User: How does a minibinder hold a surface where oily and aromatic side chains lie among charged ones? The target is the Zn/Mn-family solute-binding protein of a Secundilactobacillus metal ABC transporter, possibly just one domain.

Target: MVLTGCTNTKSTTRSAATHKIHVVTSLDFYGETAKAVLGDKGTVKSIINSPSMDPHEYEATTKTAKIVSDADVIIYNGLGYDTWMTRIATDTTHTTKINVGQTVMGKPVDANQHIWYNLKTMPKLANYLVKKICKTSASK

Starting binder: GPVRLEPLKPKAMRPLYEPPPEEDIREAIEENEEVIEEAKREGELAPYVEAVDRFLEEMEREATRRYPEVRREFRELRRRLRE

Predicted structure:
């Protein structure tokens, strides 16, 4: 199975001013979806990215806040799951914020927060990312 | 063009986190059954069967670490996936 991501029939390595999109995700599995969509058009960093990190006990540091505030796009679960990221997102004004639970899945704030167990979550996120940050057409 | 699914990732579901409560797992099973049945009705499931099966297998593996009783429900859903 293959996602159709940010494809560009023009060579991106030959453009005089090629922008790299810096994406930060709260959780590793959102990062994997973002990488699949972006391909070579950006970088993806996931804050919680190892078995030893406990999302329920994670406390964001000043370093984490800087990483998030420097990103072009941030992707997080929402729904009360990763509130440390939600708080950082509130303090940033120029970063595109993608709340997967509410914005992508349309869930109310008190919904089941474990949405990565839903088959639609990653496809909907991928489609949203393509439309939000990867469009090749002049639309607005 | 249409968005195709990437392979759902076993690594991303490994125990970085506590397993969800059983109620949330059962809700997800029901939601996924609805997704699968709708995709079948619309004739859109066939290109995704292997990816969906891998996703359900990983979900089953993680969920049964704490709730072995949900294994039967996952096996039934995976069986119906190929009907």
């Amino acid at each position: 199975m293959v996602l159709t991501g940010c494809t560009n029939t023009k060579s991106t390595t030959r453009s005089a001013a090629t922008h790299k999109i810096h994406v930060v995700t709260s959780l590793d599995f959102y990062g994997e979806t973002a990488k699949a969509v972006l391909g070579d058009k950006g970088t993806v960093k996931s804050i919680i990215n190892s078995p030893s990190m406990d999302p329920h006990e994670y406390e964001a540091t000043t370093k984490t806040a800087k990483i998030v505030s420097d990103a072009d796009v941030i992707i997080y679960n929402g729904l009360g799951y990763d509130t440390w990221m939600t708080r950082i997102a509130t303090d940033t004004t120029h970063t595109t914020k993608i709340n997967v639970g509410q914005t992508v899945m349309g869930k109310p704030v008190d919904a089941n927060q474990h949405i990565w167990y839903n088959l639609k979550t990653m496809p909907k996120l991928a489609n949203y990312l393509v439309k939000k940050i990867c469009k090749t057409s002049a639309s607005k | 063009g249409p968005v195709r699914l990437e392979p759902l990732k076993p690594k991303a579901m490994r125990p970085l986190y506590e397993p969800p409560p059983e109620e949330d797992i059962r809700e997800a099973i029901e939601e996924n059954e609805e997704v699968i049945e709708e995709a079948k009705r619309e004739g859109e499931l066939a290109p995704y069967v292997e990816a969906v099966d891998r996703f359900l297998e990983e979900m089953e593996r993680e969920a049964t670490r704490r709730y072995p009783e949900v294994r039967r429900e996952f096996r039934e859903l995976r069986r119906r996936l190929r009907e």

Model: It has to cover the nonpolar patches while finding partners for the polar groups it buries. All structures and binding changes here are computed, with no laboratory measurement behind them. The binder's second and third helices gather around target Y117 and L119, while its extended N-terminal stretch reaches target F29, P51 and P123.

User: What does the candidate D24->E + E31->M + M59->Q do?

Model: It gives a predicted loss. In the second helix, E24 keeps the hydrogen bond to target H114 but drops the backbone bond to N112. M31 gives up a salt bridge to target K107 and a hydrogen bond to N118. Q59, in the third helix, adds a bond to the target's Y117 backbone, apparently too little compensation.

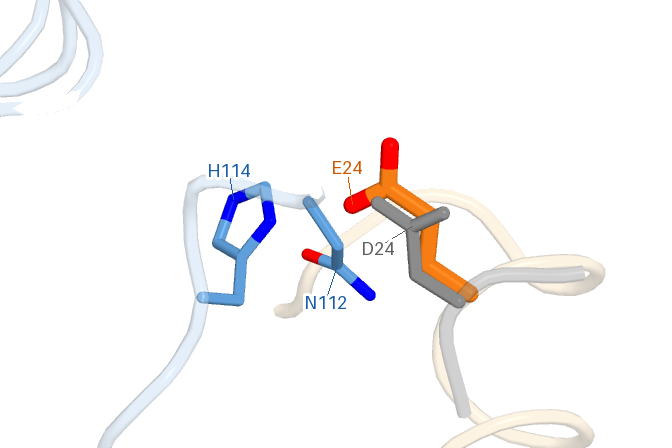
Binder D24->E beside target N112 and H114, with the old side chain gray, the new one orange and target residues blue. In every panel, a dashed line is a polar contact in that particular model; a bond that most other predictions lack is treated as absent in the text.

User: And Y17->R + A51->I on the starting design?

Model: Predicted binding holds about level. The loop tyrosine lies against target L27, F29 and P55, whereas arginine forms a salt bridge with D28 and meets P51, perhaps an even trade. Binder position 51 has no lasting contact either way.

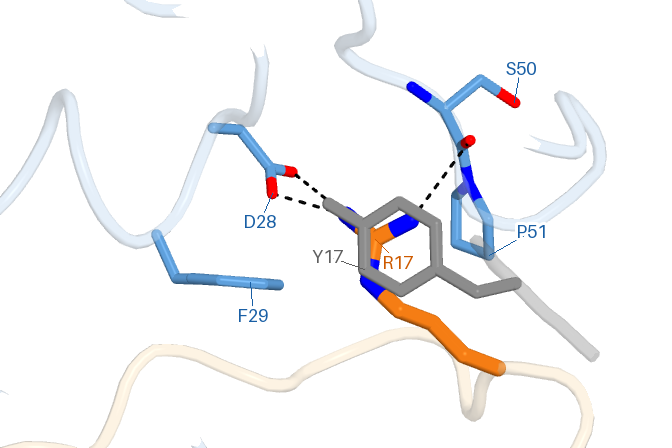
Y17->R near target D28, F29, S50 and P51, with the old binder overlaid on the new pose.

User: What about K9->L + P21->F + E27->K?

Model: The prediction is a loss. L9 brushes target L119 instead of E32, while F21 and K27 lose faint contacts with target H114 and N112. The binder also repositions, so these marginal contacts alone don't explain the result.

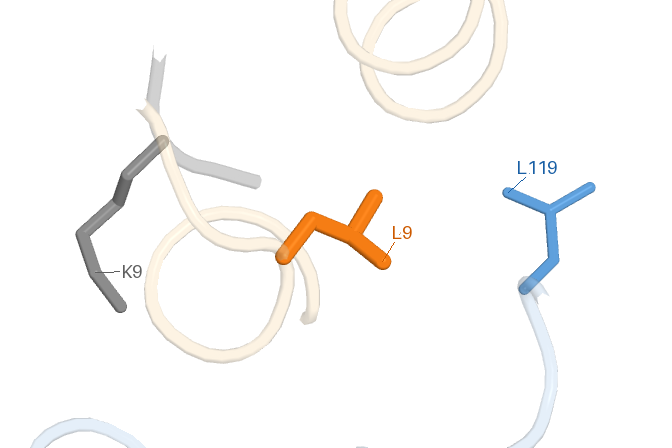
K9->L near target L119, with the old binder overlaid on the new pose.

User: How does K11->Y + P20->T fare?

Model: Little changes in predicted binding. Threonine, compact like proline, preserves the loop's contacts with target H114 and Y117. Y11, in the first helix, only skims target F29, much as the lysine skims E32.

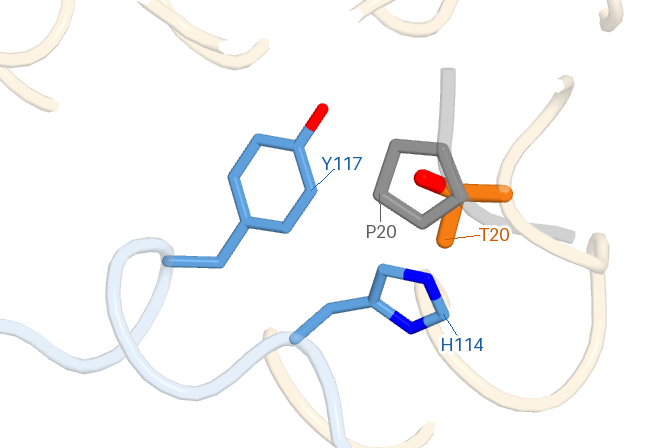
P20->T beside target H114 and Y117.

User: Suppose the mutations are L5->V + E31->Y + M59->F.

Model: That candidate is predicted to be roughly even. The shorter V5 leaves target P123 as the binder resettles, and F59 keeps methionine's contact with target Y117. Y31 replaces glutamate's polar bonds with packing against target N118 and K120, which may offset their removal.

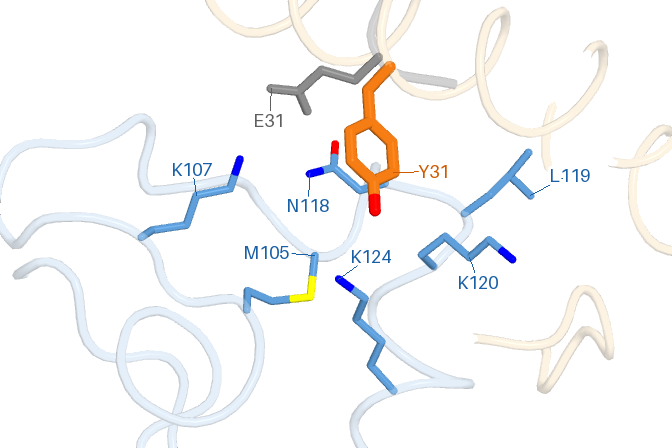
E31->Y among target residues including K107, N118 and K120.

User: What comes of E18->L + E27->D?

Model: A predicted loss, with no clear cause in the contacts. Loop residue E18 has no stable partner, leucine only grazes target D54, and position 27 stays marginal at target N112. Elsewhere, binder R4 and L16 let go of target V2 and S50.

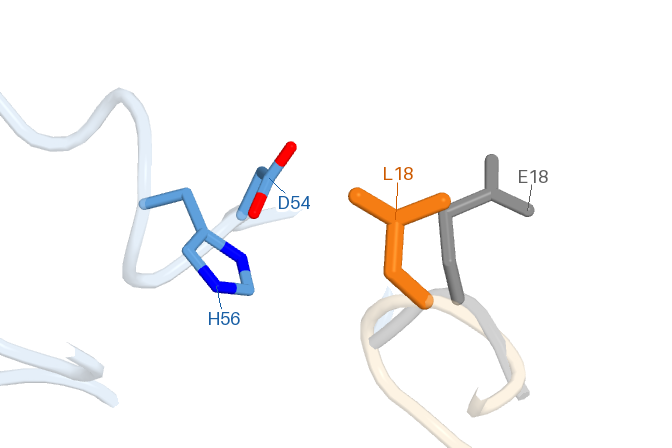
E18->L near target D54 and H56.

User: And P20->Y + I25->F + M59->I?

Model: These also bring a predicted loss. F25 meets target Y117 more fully than isoleucine, and I59 stays against it, but Y20 leaves it and keeps only H114. The binder moves, taking its L16 off target S50 and P51. The added rings may be too bulky here.

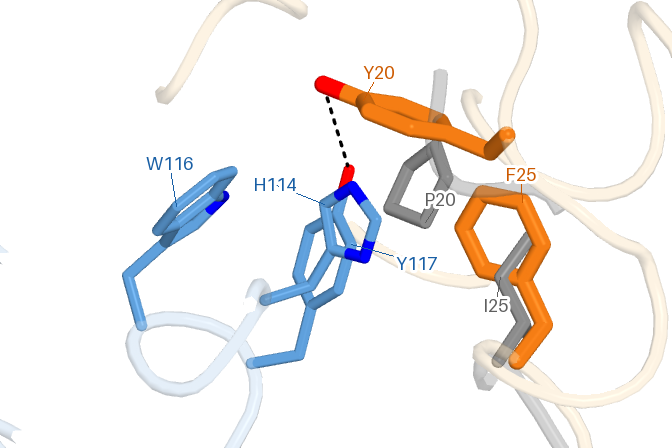
P20->Y and I25->F around target H114, W116 and Y117.

User: What happens with L8->K + L16->F?

Model: The model predicts a loss. Binder L8 rests against target M122, while lysine only brushes E32. F16 keeps leucine's contacts with target S50 and P51 but adds D28, an acid poorly suited to a nonpolar ring. Either loop mutation could be responsible.

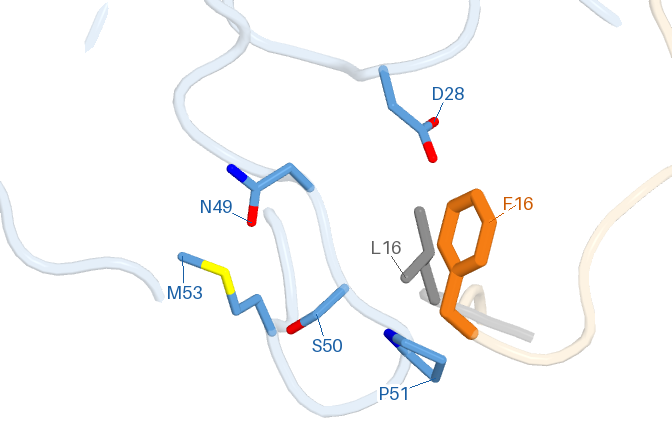
L16->F near target D28, S50 and P51.

User: How about P7->L + Y17->R + P20->V?

Model: This is a predicted gain, and it becomes the best design so far. L7 reaches target A126, where proline only grazes M1, and V20 retains target H114 and Y117. In a shifted pose, R17 leaves the tyrosine's nonpolar patch, lies against target S52 and bonds backbone to backbone with P51. Binder R14 also pairs with target D28. Removing prolines may let the loops settle differently, but no mutation can be credited alone.

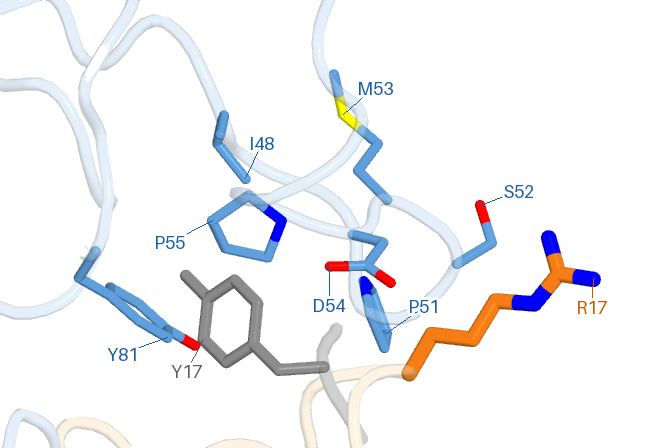
Y17->R near target P51, S52 and P55.

User: Building on that, what does L5->Y + P15->R do?

Model: Another predicted gain follows, making this the best design so far. The direct contacts are too faint to explain it: Y5 adds a light touch on target M1, and R15, in the first helix, extends proline's brush with target P51 to D28, F29 and S50. Positive charge near that aspartate may help, as may a new salt bridge between binder E38 and target K120.

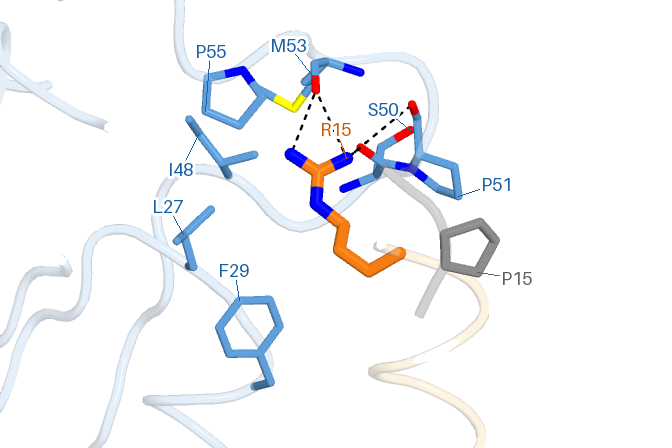
P15->R near target F29, S50 and P51.

User: And Y5->M + E18->D on that design?

Model: Predicted binding is essentially unchanged, so neither is kept. M5 retains only a slight contact with target P123. E18 now hydrogen-bonds to target Y81 and H114, and aspartate keeps those bonds while avoiding the like charge of target D54. Either acid seems to serve.

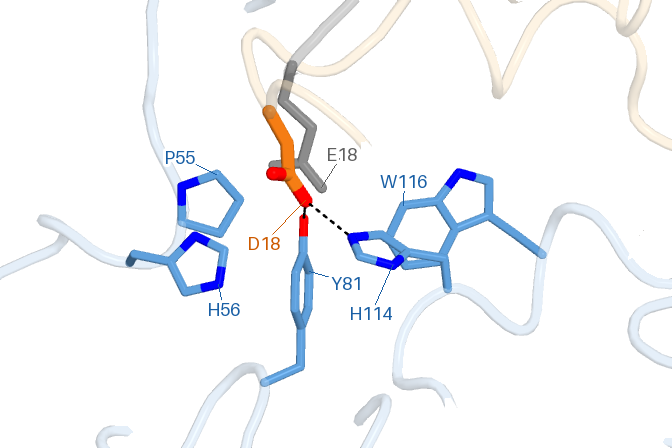
E18->D beside target H56, Y81 and H114.

User: What about L7->Y + I36->V?

Model: The result is a predicted tie. Y7 leaves target M1 to lie against A36, V37, M122 and A126 and bond to the T4 backbone. In the second helix, the shorter V36 nearly loses target L119, possibly cancelling any benefit.

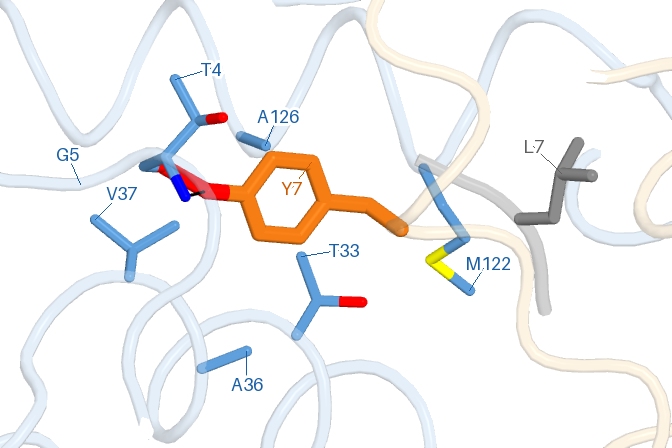
L7->Y near target T4, A36, V37, M122 and A126, with the old binder overlaid on the new pose.

User: How does A12->I + V35->A compare?

Model: It is predicted to bind about as well. In the first helix, I12 keeps alanine's contact with target F29 and adds M122. In the second, A35 still meets target L119 and K120. Both positions appear to allow some variation in nonpolar size.

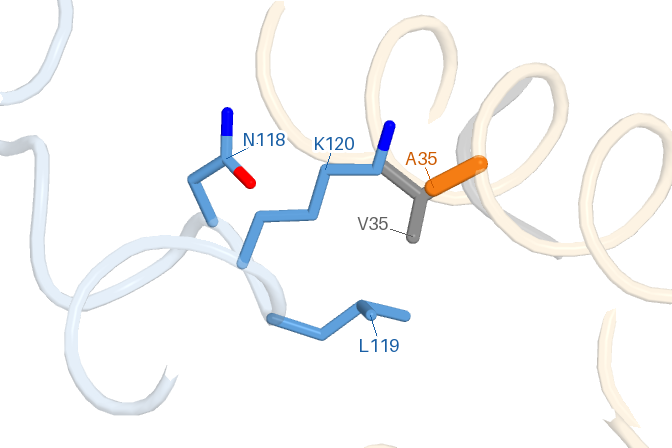
V35->A beside target N118, L119 and K120.

User: And E6->Q + M59->F?

Model: Neither a gain nor a loss is predicted. Q6 loses the loop's contacts with target M1 and L3, which seem dispensable. F59 again stands in for methionine against target Y117.

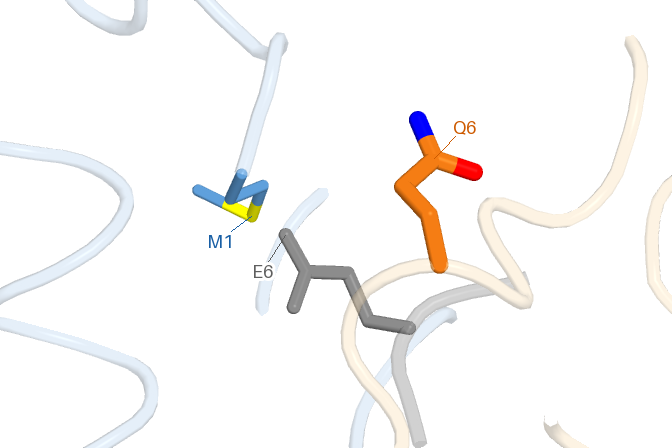
E6->Q near target M1, with the old binder overlaid on the new pose.

User: What do E18->Y + E31->I do?

Model: Together they cause a predicted loss. Y18 abandons the bonds to target Y81 and H114, turning to P51, P55 and the S50 backbone. I31 can neither pair with target K107 nor hydrogen-bond to the N118 side chain. Dismantling both polar attachments is the likely cost.

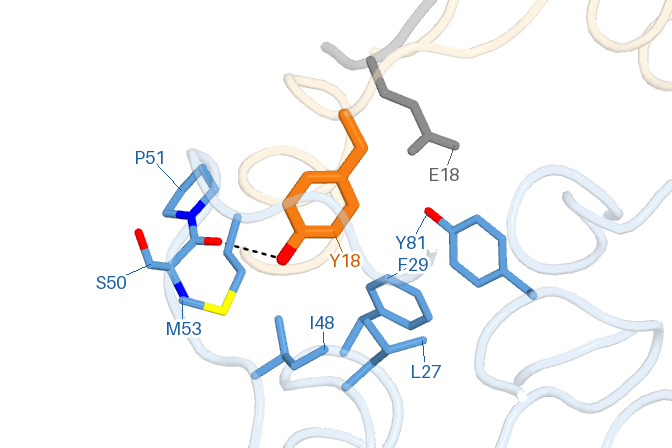
E18->Y near target S50, P51 and Y81.

User: What of L8->I + E31->Y?

Model: The prediction stays about level. I8 reaches target L119, where leucine has no persistent contact in this design. Y31 again trades polar bonds for packing against target N118 and K120. A broad ring may compensate better than methionine or isoleucine, though each comes with other mutations.

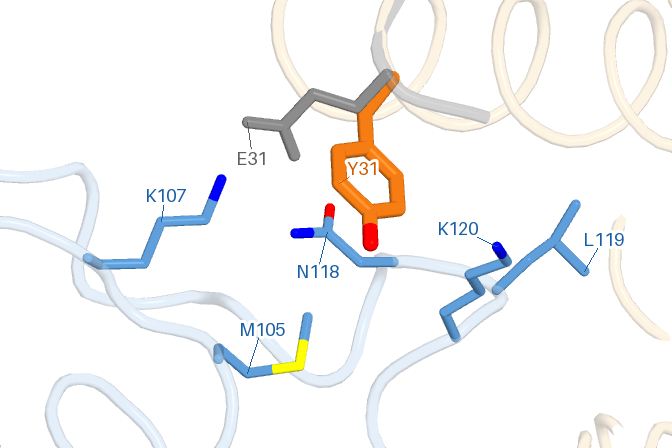
E31->Y among target K107, N118, L119 and K120.

User: And V3->Y + K11->N?

Model: The pair yields a predicted gain and becomes the best design so far. Near the binder's N-terminus, V3 has no regular partner, whereas Y3 lies against target V37, A126, N127 and V130, with a backbone hydrogen bond to N127. N11 merely gives up a faint contact with target E32. Covering that largely nonpolar patch is the likelier cause, although the mutations are not separated.

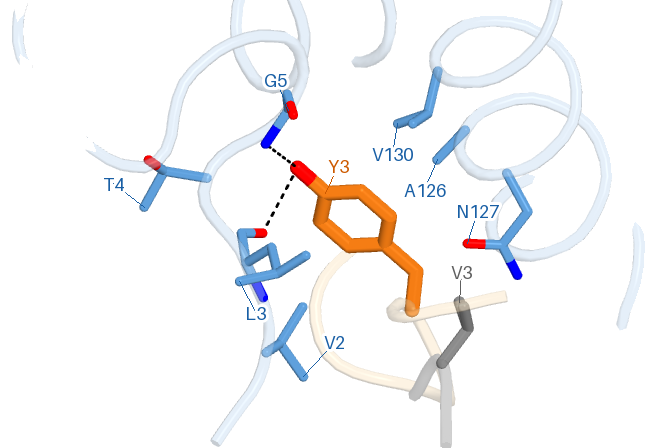
V3->Y near target A126, N127 and V130.

User: Which design is best overall?

Model: That last candidate, with a large predicted gain over the start and a confidently modelled interface. It carries V3->Y + L5->Y + P7->L + K11->N + P15->R + Y17->R + P20->V.

Final binder: GPYRYELLKPNAMRRLREPVPEEDIREAIEENEEVIEEAKREGELAPYVEAVDRFLEEMEREATRRYPEVRREFRELRRRLRE

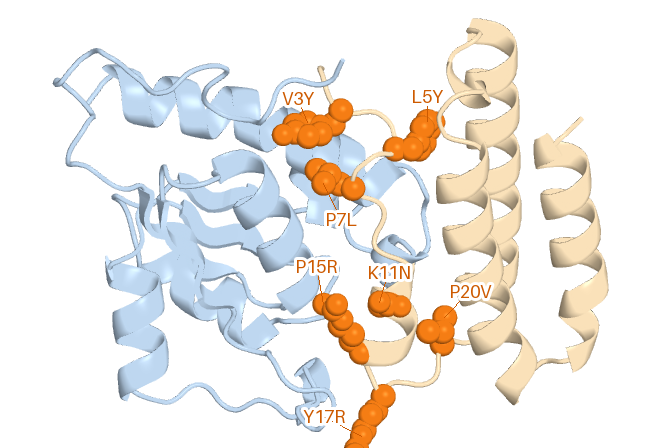
The whole final complex, with the target pale blue, the binder pale orange and side chains that differ from the start as orange spheres.

User: So what does this target want from a binder?

Model: The predictions favor a nonpolar core around target Y117 and L119, supplied by binder M13, V20, A28, V35, I36, V52, F55 and M59, with binder N32 bonding to the target backbone there. Position 20 seems to suit a compact side chain, while 59 accepts methionine or phenylalanine.

Along the N-terminal stretch, they favor an aromatic at binder position 3 for the patch around target V37 and V130, and leucines at 7, 8 and 16, the last against target F29, P55, Y81 and W116. In the final model, binder K9 pairs with target E32, and R15 with both D28 and E32.

Acids supply the other polar attachments: binder E18 to target H56, Y81 and H114, binder D24 to target N112 and H114, and binder E31 to target K107 and N118, though tyrosine is tolerated at 31. With the caution that every mutation comes in a group, the predictions argue against a large ring at 20, lysine at 8 combined with phenylalanine at 16, and replacing the acids at 18 or 31 with aliphatic side chains.